# Design review of a minibinder against an SCP2 domain-containing protein

The target was an SCP2 domain-containing protein from Candidatus Lokiarchaeota archaeon.

Target sequence: MVKFEELQDEADKFAEEYKIALNENTNYEEAAKDWGVEQEGGMIYYMEHTGEIEEDIRLWLDLKGGKCLDAKILRPGEEPPREPILSLSAPMPIWKALAFKELDPITALMQNKLRVGGDMGLAMRYSKAALELANSTEQTDRTVLTKYNLE

Starting binder sequence: SSEKEKERAFKVALIGPYLEAALESRAEKKGIDPEKDPDAYNEILKALKEKGKRLIKEADAEQ

Nothing here was measured; every structure and outcome is a computed prediction.

## Binder helix 1 along target Met124 to Lys128

Pro17→Thr with Lys29→Arg was predicted to weaken binding relative to the starting design. The binder's Pro17 had grazed target Ser127 and Lys128, while its Lys29 had formed a salt bridge with target Glu138 near the like charge of target Lys101. The mutant could not be placed reliably, so its contacts offered no explanation.

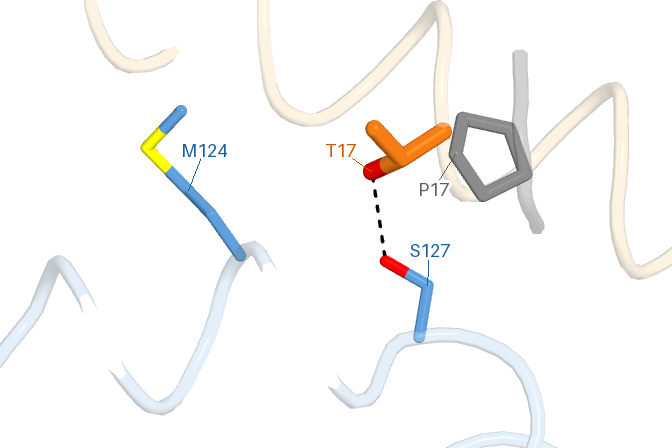
Pro17→Thr, with the old side chain in gray, the new one in orange, and target Met124 and Ser127 in blue. Here and below, any dashes link polar atoms that lie close in one sampled model; the text goes by what most predictions agree on, which may be fewer bonds.

In the modelled complex, Val12→Trp, Leu14→Tyr and Ala21→Trp together were an affinity-reducing change. The binder's Leu14 had nestled against target Ile106 and Met124, its Ala21 had rested on target Lys128, and its Val12 had brushed target Met110. No dependable pose emerged, perhaps because three aromatic rings were too bulky for this surface.

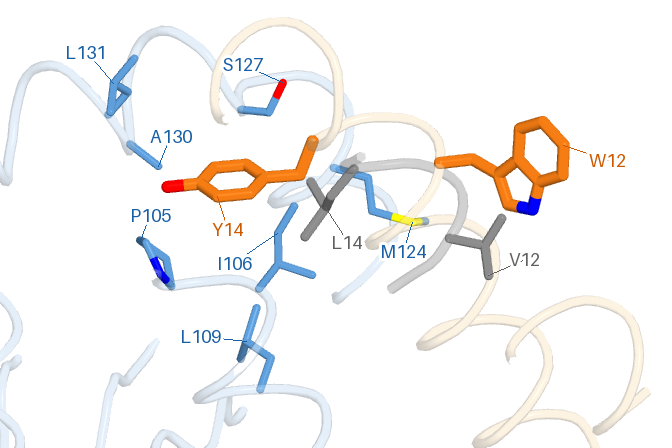
Leu14→Tyr and Val12→Trp, with target residues including Ile106, Leu109 and Met124.

Our model suggested that Val12→Tyr with Leu14→Ser hindered recognition of the target. A small, polar serine would be a poor replacement for leucine against the target's hydrophobic Ile106 and Met124. The mutant's placement was uncertain, however, and the tyrosine may also have contributed.

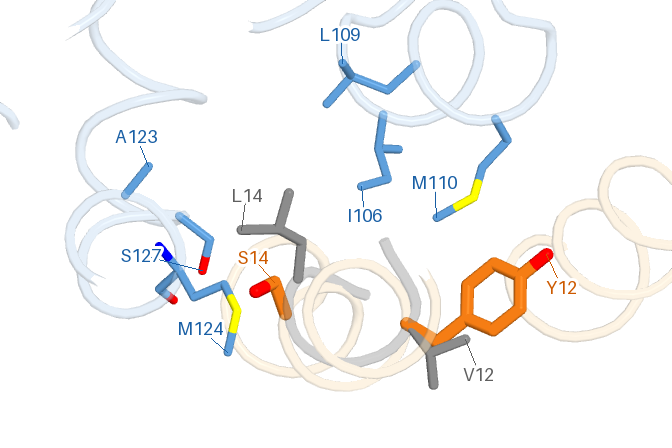
Leu14→Ser and Val12→Tyr laid onto the earlier pose, with target residues including Ile106, Met110 and Met124.

## Binder helix 2 at target Met110

For the mutant with Glu20→Leu, Glu24→Lys and Leu55→Val, the predicted strength of binding shrank sharply. Both binder glutamates had lain at the edge of target Lys128, and Leu55 on helix 2 had covered target Ile106, Thr107 and Met110. With no trustworthy pose, charge repulsion near the target lysine and valine's shorter reach remained plausible but inseparable causes.

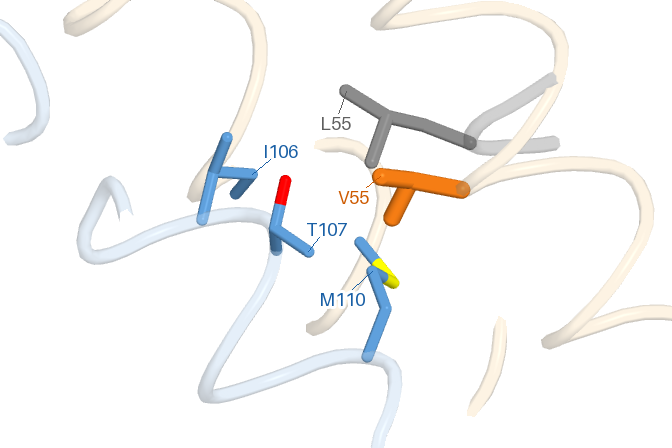
Leu55→Val laid onto the earlier pose, with target Ile106, Thr107 and Met110.

For the binder carrying Ala59→Val, the computed association was favored over the running best, until then the starting design. Alanine had scarcely reached target Met110, whereas valine packed against it. The added hydrophobic contact apparently outweighed two losses elsewhere: binder Phe10 left target Ala123, and binder Lys29 lost its salt bridge to target Glu138. This mutant became the running best.

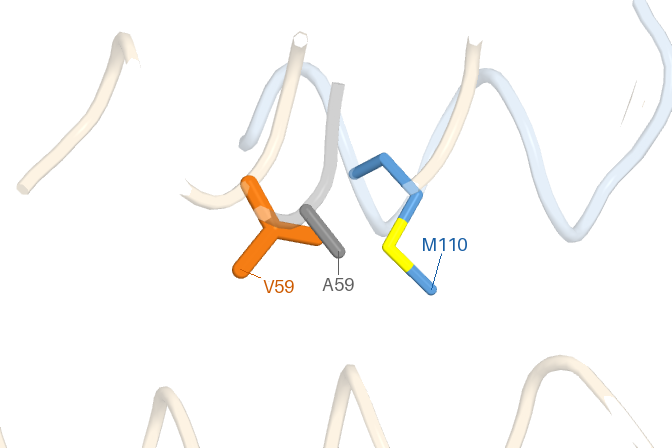
Ala59→Val beside target Met110.

## The middle of binder helix 1

Ala13→Asp, Pro17→His and Glu24→Trp together weakened predicted binding. The binder's Ala13 had sat against target Met124, while its Pro17 and Glu24 had lightly touched target Ser127 and Lys128, respectively. Pressing a carboxylate against methionine could be costly, but the mutant gave no reliable structure to support that reading.

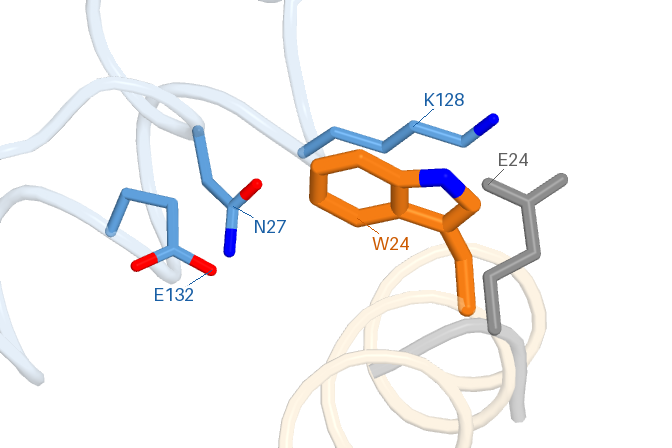
Glu24→Trp with target Asn27, Lys128 and Glu132.

Pro17→Phe alone was an affinity-reducing change in the computed complex. Proline had only skimmed target Ser127, and the mutant had no well-defined pose, so contacts did not explain the result. Although proline usually disrupts helices, its compact shape or a local bend may have suited this one.

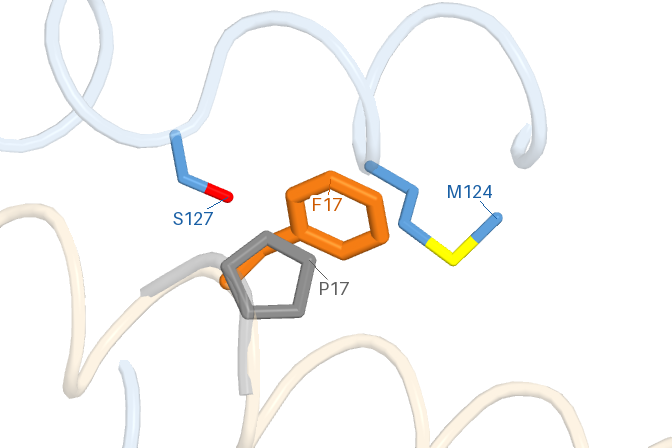
Pro17→Phe with target Met124 and Ser127.

The model suggested that Tyr18→Gln hindered recognition of the target. The binder's tyrosine had spanned target Ile106 and Leu131, and without it no convincing pose was found. Glutamine, being polar and flexible, probably could not supply the broad nonpolar surface that these aliphatic residues prefer.

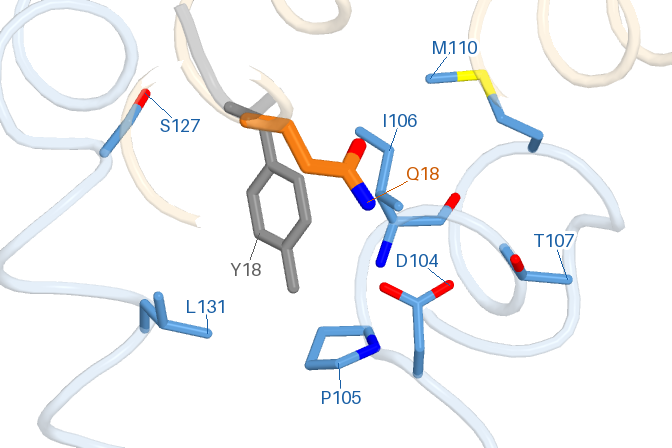
Tyr18→Gln laid onto the earlier pose, with target residues including Pro105, Ile106 and Leu131.

## The flanks at target Gln111 and Lys128 to Asn135

With Glu24→Trp and Glu58→Lys, the computed strength of binding fell steeply. Binder Glu24 had just reached target Lys128, and binder Glu58 had leaned on target Gln111. The mutant's position was unresolved. Removing two negative charges and adding a positive one may have upset the electrostatics, but neither substitution could be singled out.

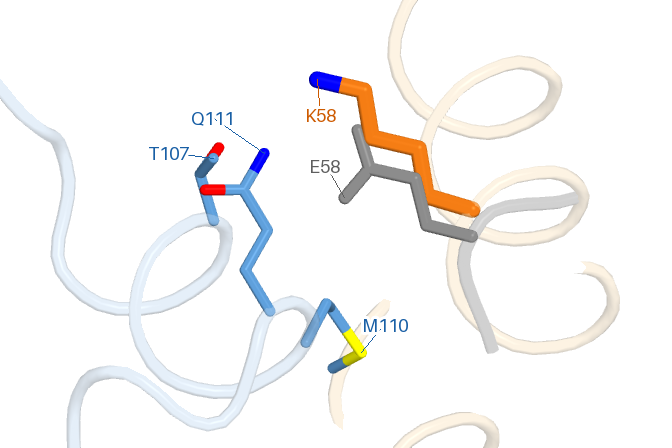
Glu58→Lys with target Thr107, Met110 and Gln111.

For the binder carrying Glu58→Ser, the predicted association was on par with the running best. Serine gave up the packing against target Gln111 and kept only glancing contact with it and target Met110. This suggested that the glutamate had contributed little. The substitution was not carried forward.

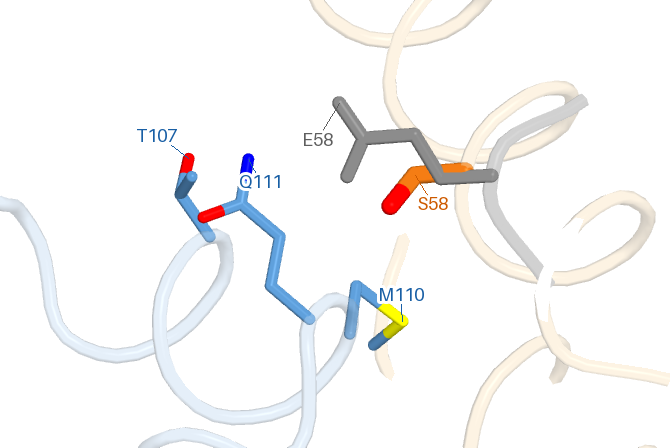
Glu58→Ser with target Thr107, Met110 and Gln111.

Ala21→Phe was predicted to weaken binding. Alanine had rested on target Lys128, whereas the ring lay against target Asn135. Along the binder's helix, Glu7 gained target Met120, Phe10 traded target Met120 for Ala123, Leu14 traded target Met124 for Ser127, and Glu28 lost its hydrogen bond to target Asn27. The bulky ring seemed to have nudged two hydrophobic anchors off their methionine partners.

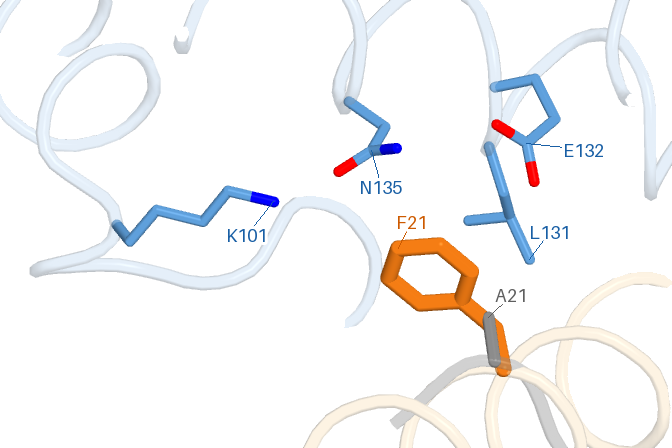
Ala21→Phe, with the old binder laid onto the new pose, beside target Lys101, Leu131, Glu132 and Asn135.

In the modelled complex, Glu7→Leu with Tyr18→Leu was a roughly affinity-neutral change. Binder position 7 still only grazed target Asn112, while Leu18 retained target Ile106 and Leu131 and added Ser127. Binder Lys11 gained a hydrogen bond to the backbone of target Met110, and binder Leu55 lost target Ile106. Hydrophobic bulk thus appeared to matter more than aromaticity at position 18. Neither substitution was kept.

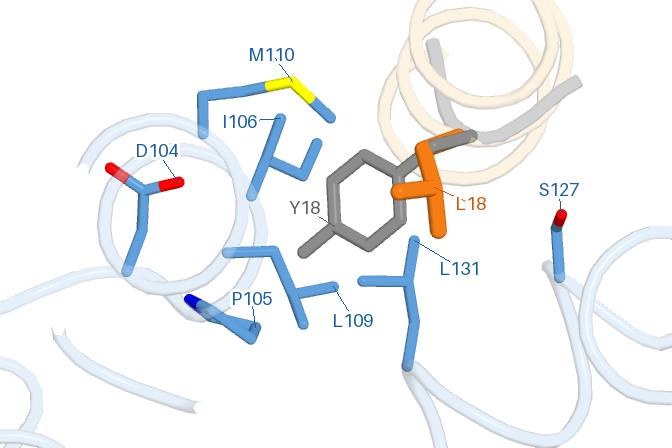
Tyr18→Leu with target residues including Ile106, Ser127 and Leu131.

## Around target Asn112 and Met124

Our model suggested that Ala22→Glu with Glu62→Asn greatly enhanced recognition of the target. Binder position 22 stayed in marginal contact with target Leu131. Binder Glu62 had hydrogen-bonded to target Asn112; Asn62 did so through its backbone and also packed against target Gln111. The visible change was therefore at position 62, although its effect was not isolated. Both substitutions entered the running best.

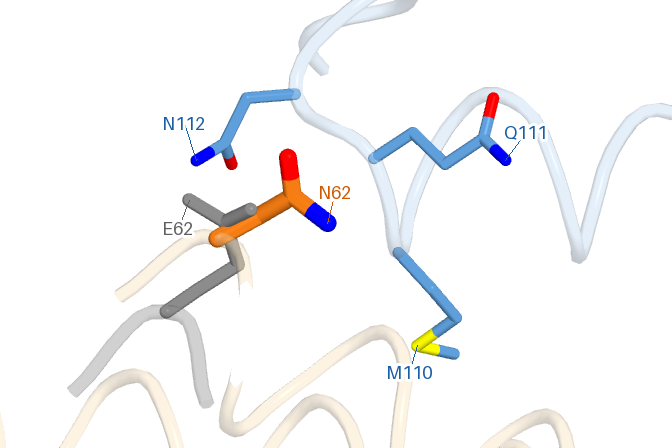
Glu62→Asn with target Met110, Gln111 and Asn112.

For the mutant with Lys11→Asn and Ala13→Phe, the expected strength of binding shrank greatly. Binder Lys11 had lain along target Met110 and hydrogen-bonded to target Asn112, while binder Ala13 had fitted against target Met124. Asparagine may have been too short for lysine's double role, or phenylalanine too large for alanine's space. No credible pose was available to decide.

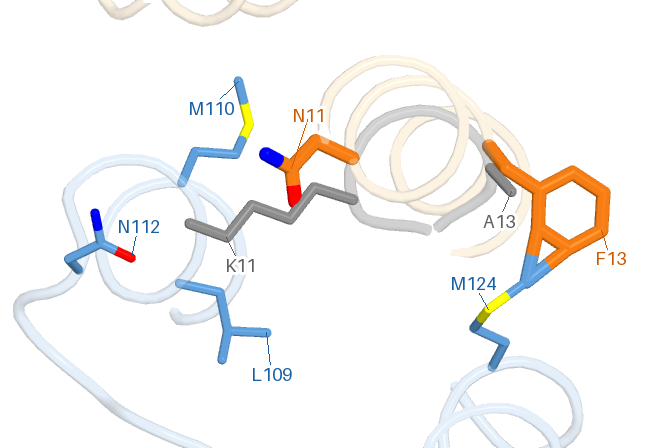
Lys11→Asn and Ala13→Phe with target Leu109, Met110, Asn112 and Met124.

For the binder carrying Glu7→Asp, Glu58→Ile and Asn62→His, the modelled association was favored over the running best. Binder position 7 lost its faint touch on target Asn112, and His62 preserved the asparagine's contacts. Ile58 kept target Gln111 and added Met110, which binder Ile15 now met as well. Fuller burial of that methionine plausibly helped, though no substitution could be credited alone. All three were carried forward.

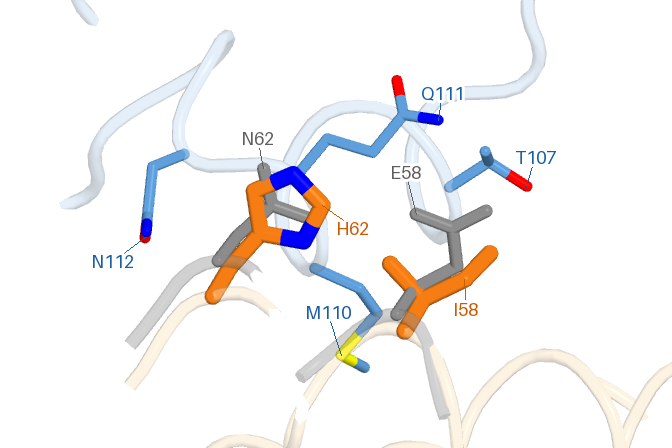
Asn62→His and Glu58→Ile with target Thr107, Met110, Gln111 and Asn112.

Ala13→Gly, Pro17→Met and Tyr18→Asp together severely weakened predicted binding. The binder adopted a different pose, in which position 13 grazed target Ser127 and Leu131 instead of Met124, and position 17 moved from skimming target Ser127 to resting on Lys128. Asp18 made no lasting contact, whereas tyrosine had engaged target Ile106 and Leu131. A charge at this hydrophobic site probably hurt, and glycine may also have loosened the helix.

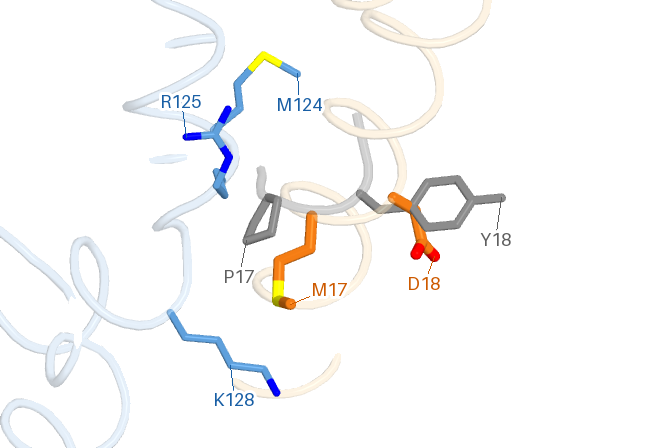
Tyr18→Asp and Pro17→Met, with the old binder laid onto the new pose, beside target Met124, Arg125 and Lys128.

## The whole interface

The overall best design carried Glu7→Asp, Ala22→Glu, Glu58→Ile, Ala59→Val and Glu62→His. It was predicted to bind far better than the start, with a confidently modelled interface.

Final binder sequence: SSEKEKDRAFKVALIGPYLEAELESRAEKKGIDPEKDPDAYNEILKALKEKGKRLIKIVDAHQ

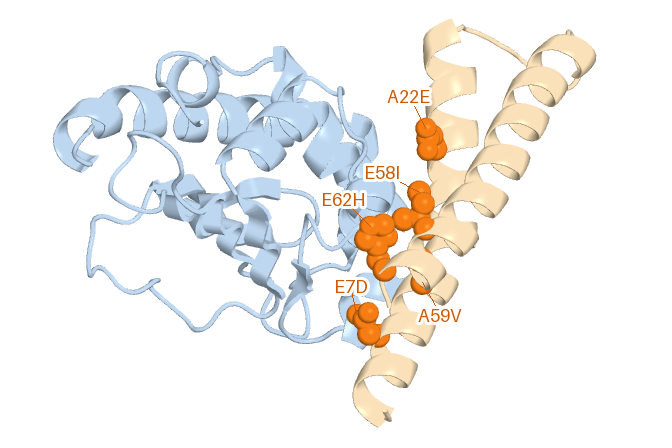
The final complex, with the target in pale blue, the binder in pale orange, and side chains that differ from the start as orange spheres.

The predictions favored a hydrophobic collar around target Met110, formed by binder Ile15, Leu55, Ile58 and Val59 and the long chain of Lys11, which also hydrogen-bonded to target Asn112. Large nonpolar groups carried helix 1: binder Phe10 on target Met120 and Met124, Leu14 on target Met124, and Tyr18 on target Ile106 and Leu131, where leucine also appeared acceptable.

At the rim, the favored designs had asparagine or histidine at binder position 62, against target Gln111 and Asn112. In the final model, binder Glu24 and Lys51 formed salt bridges with target Lys128 and Asp104, respectively, and binder Glu28 hydrogen-bonded to target Asn27, though none of these three positions was tested alone.

The predictions disfavored glutamine at binder position 18 and phenylalanine at 17 or 21, where compact proline and alanine fared better. Less certainly, because the substitutions came in groups, they argued against aspartate at binder position 18, against shortening Lys11 or Leu55, and against replacing Ala13, Leu14 or Glu24.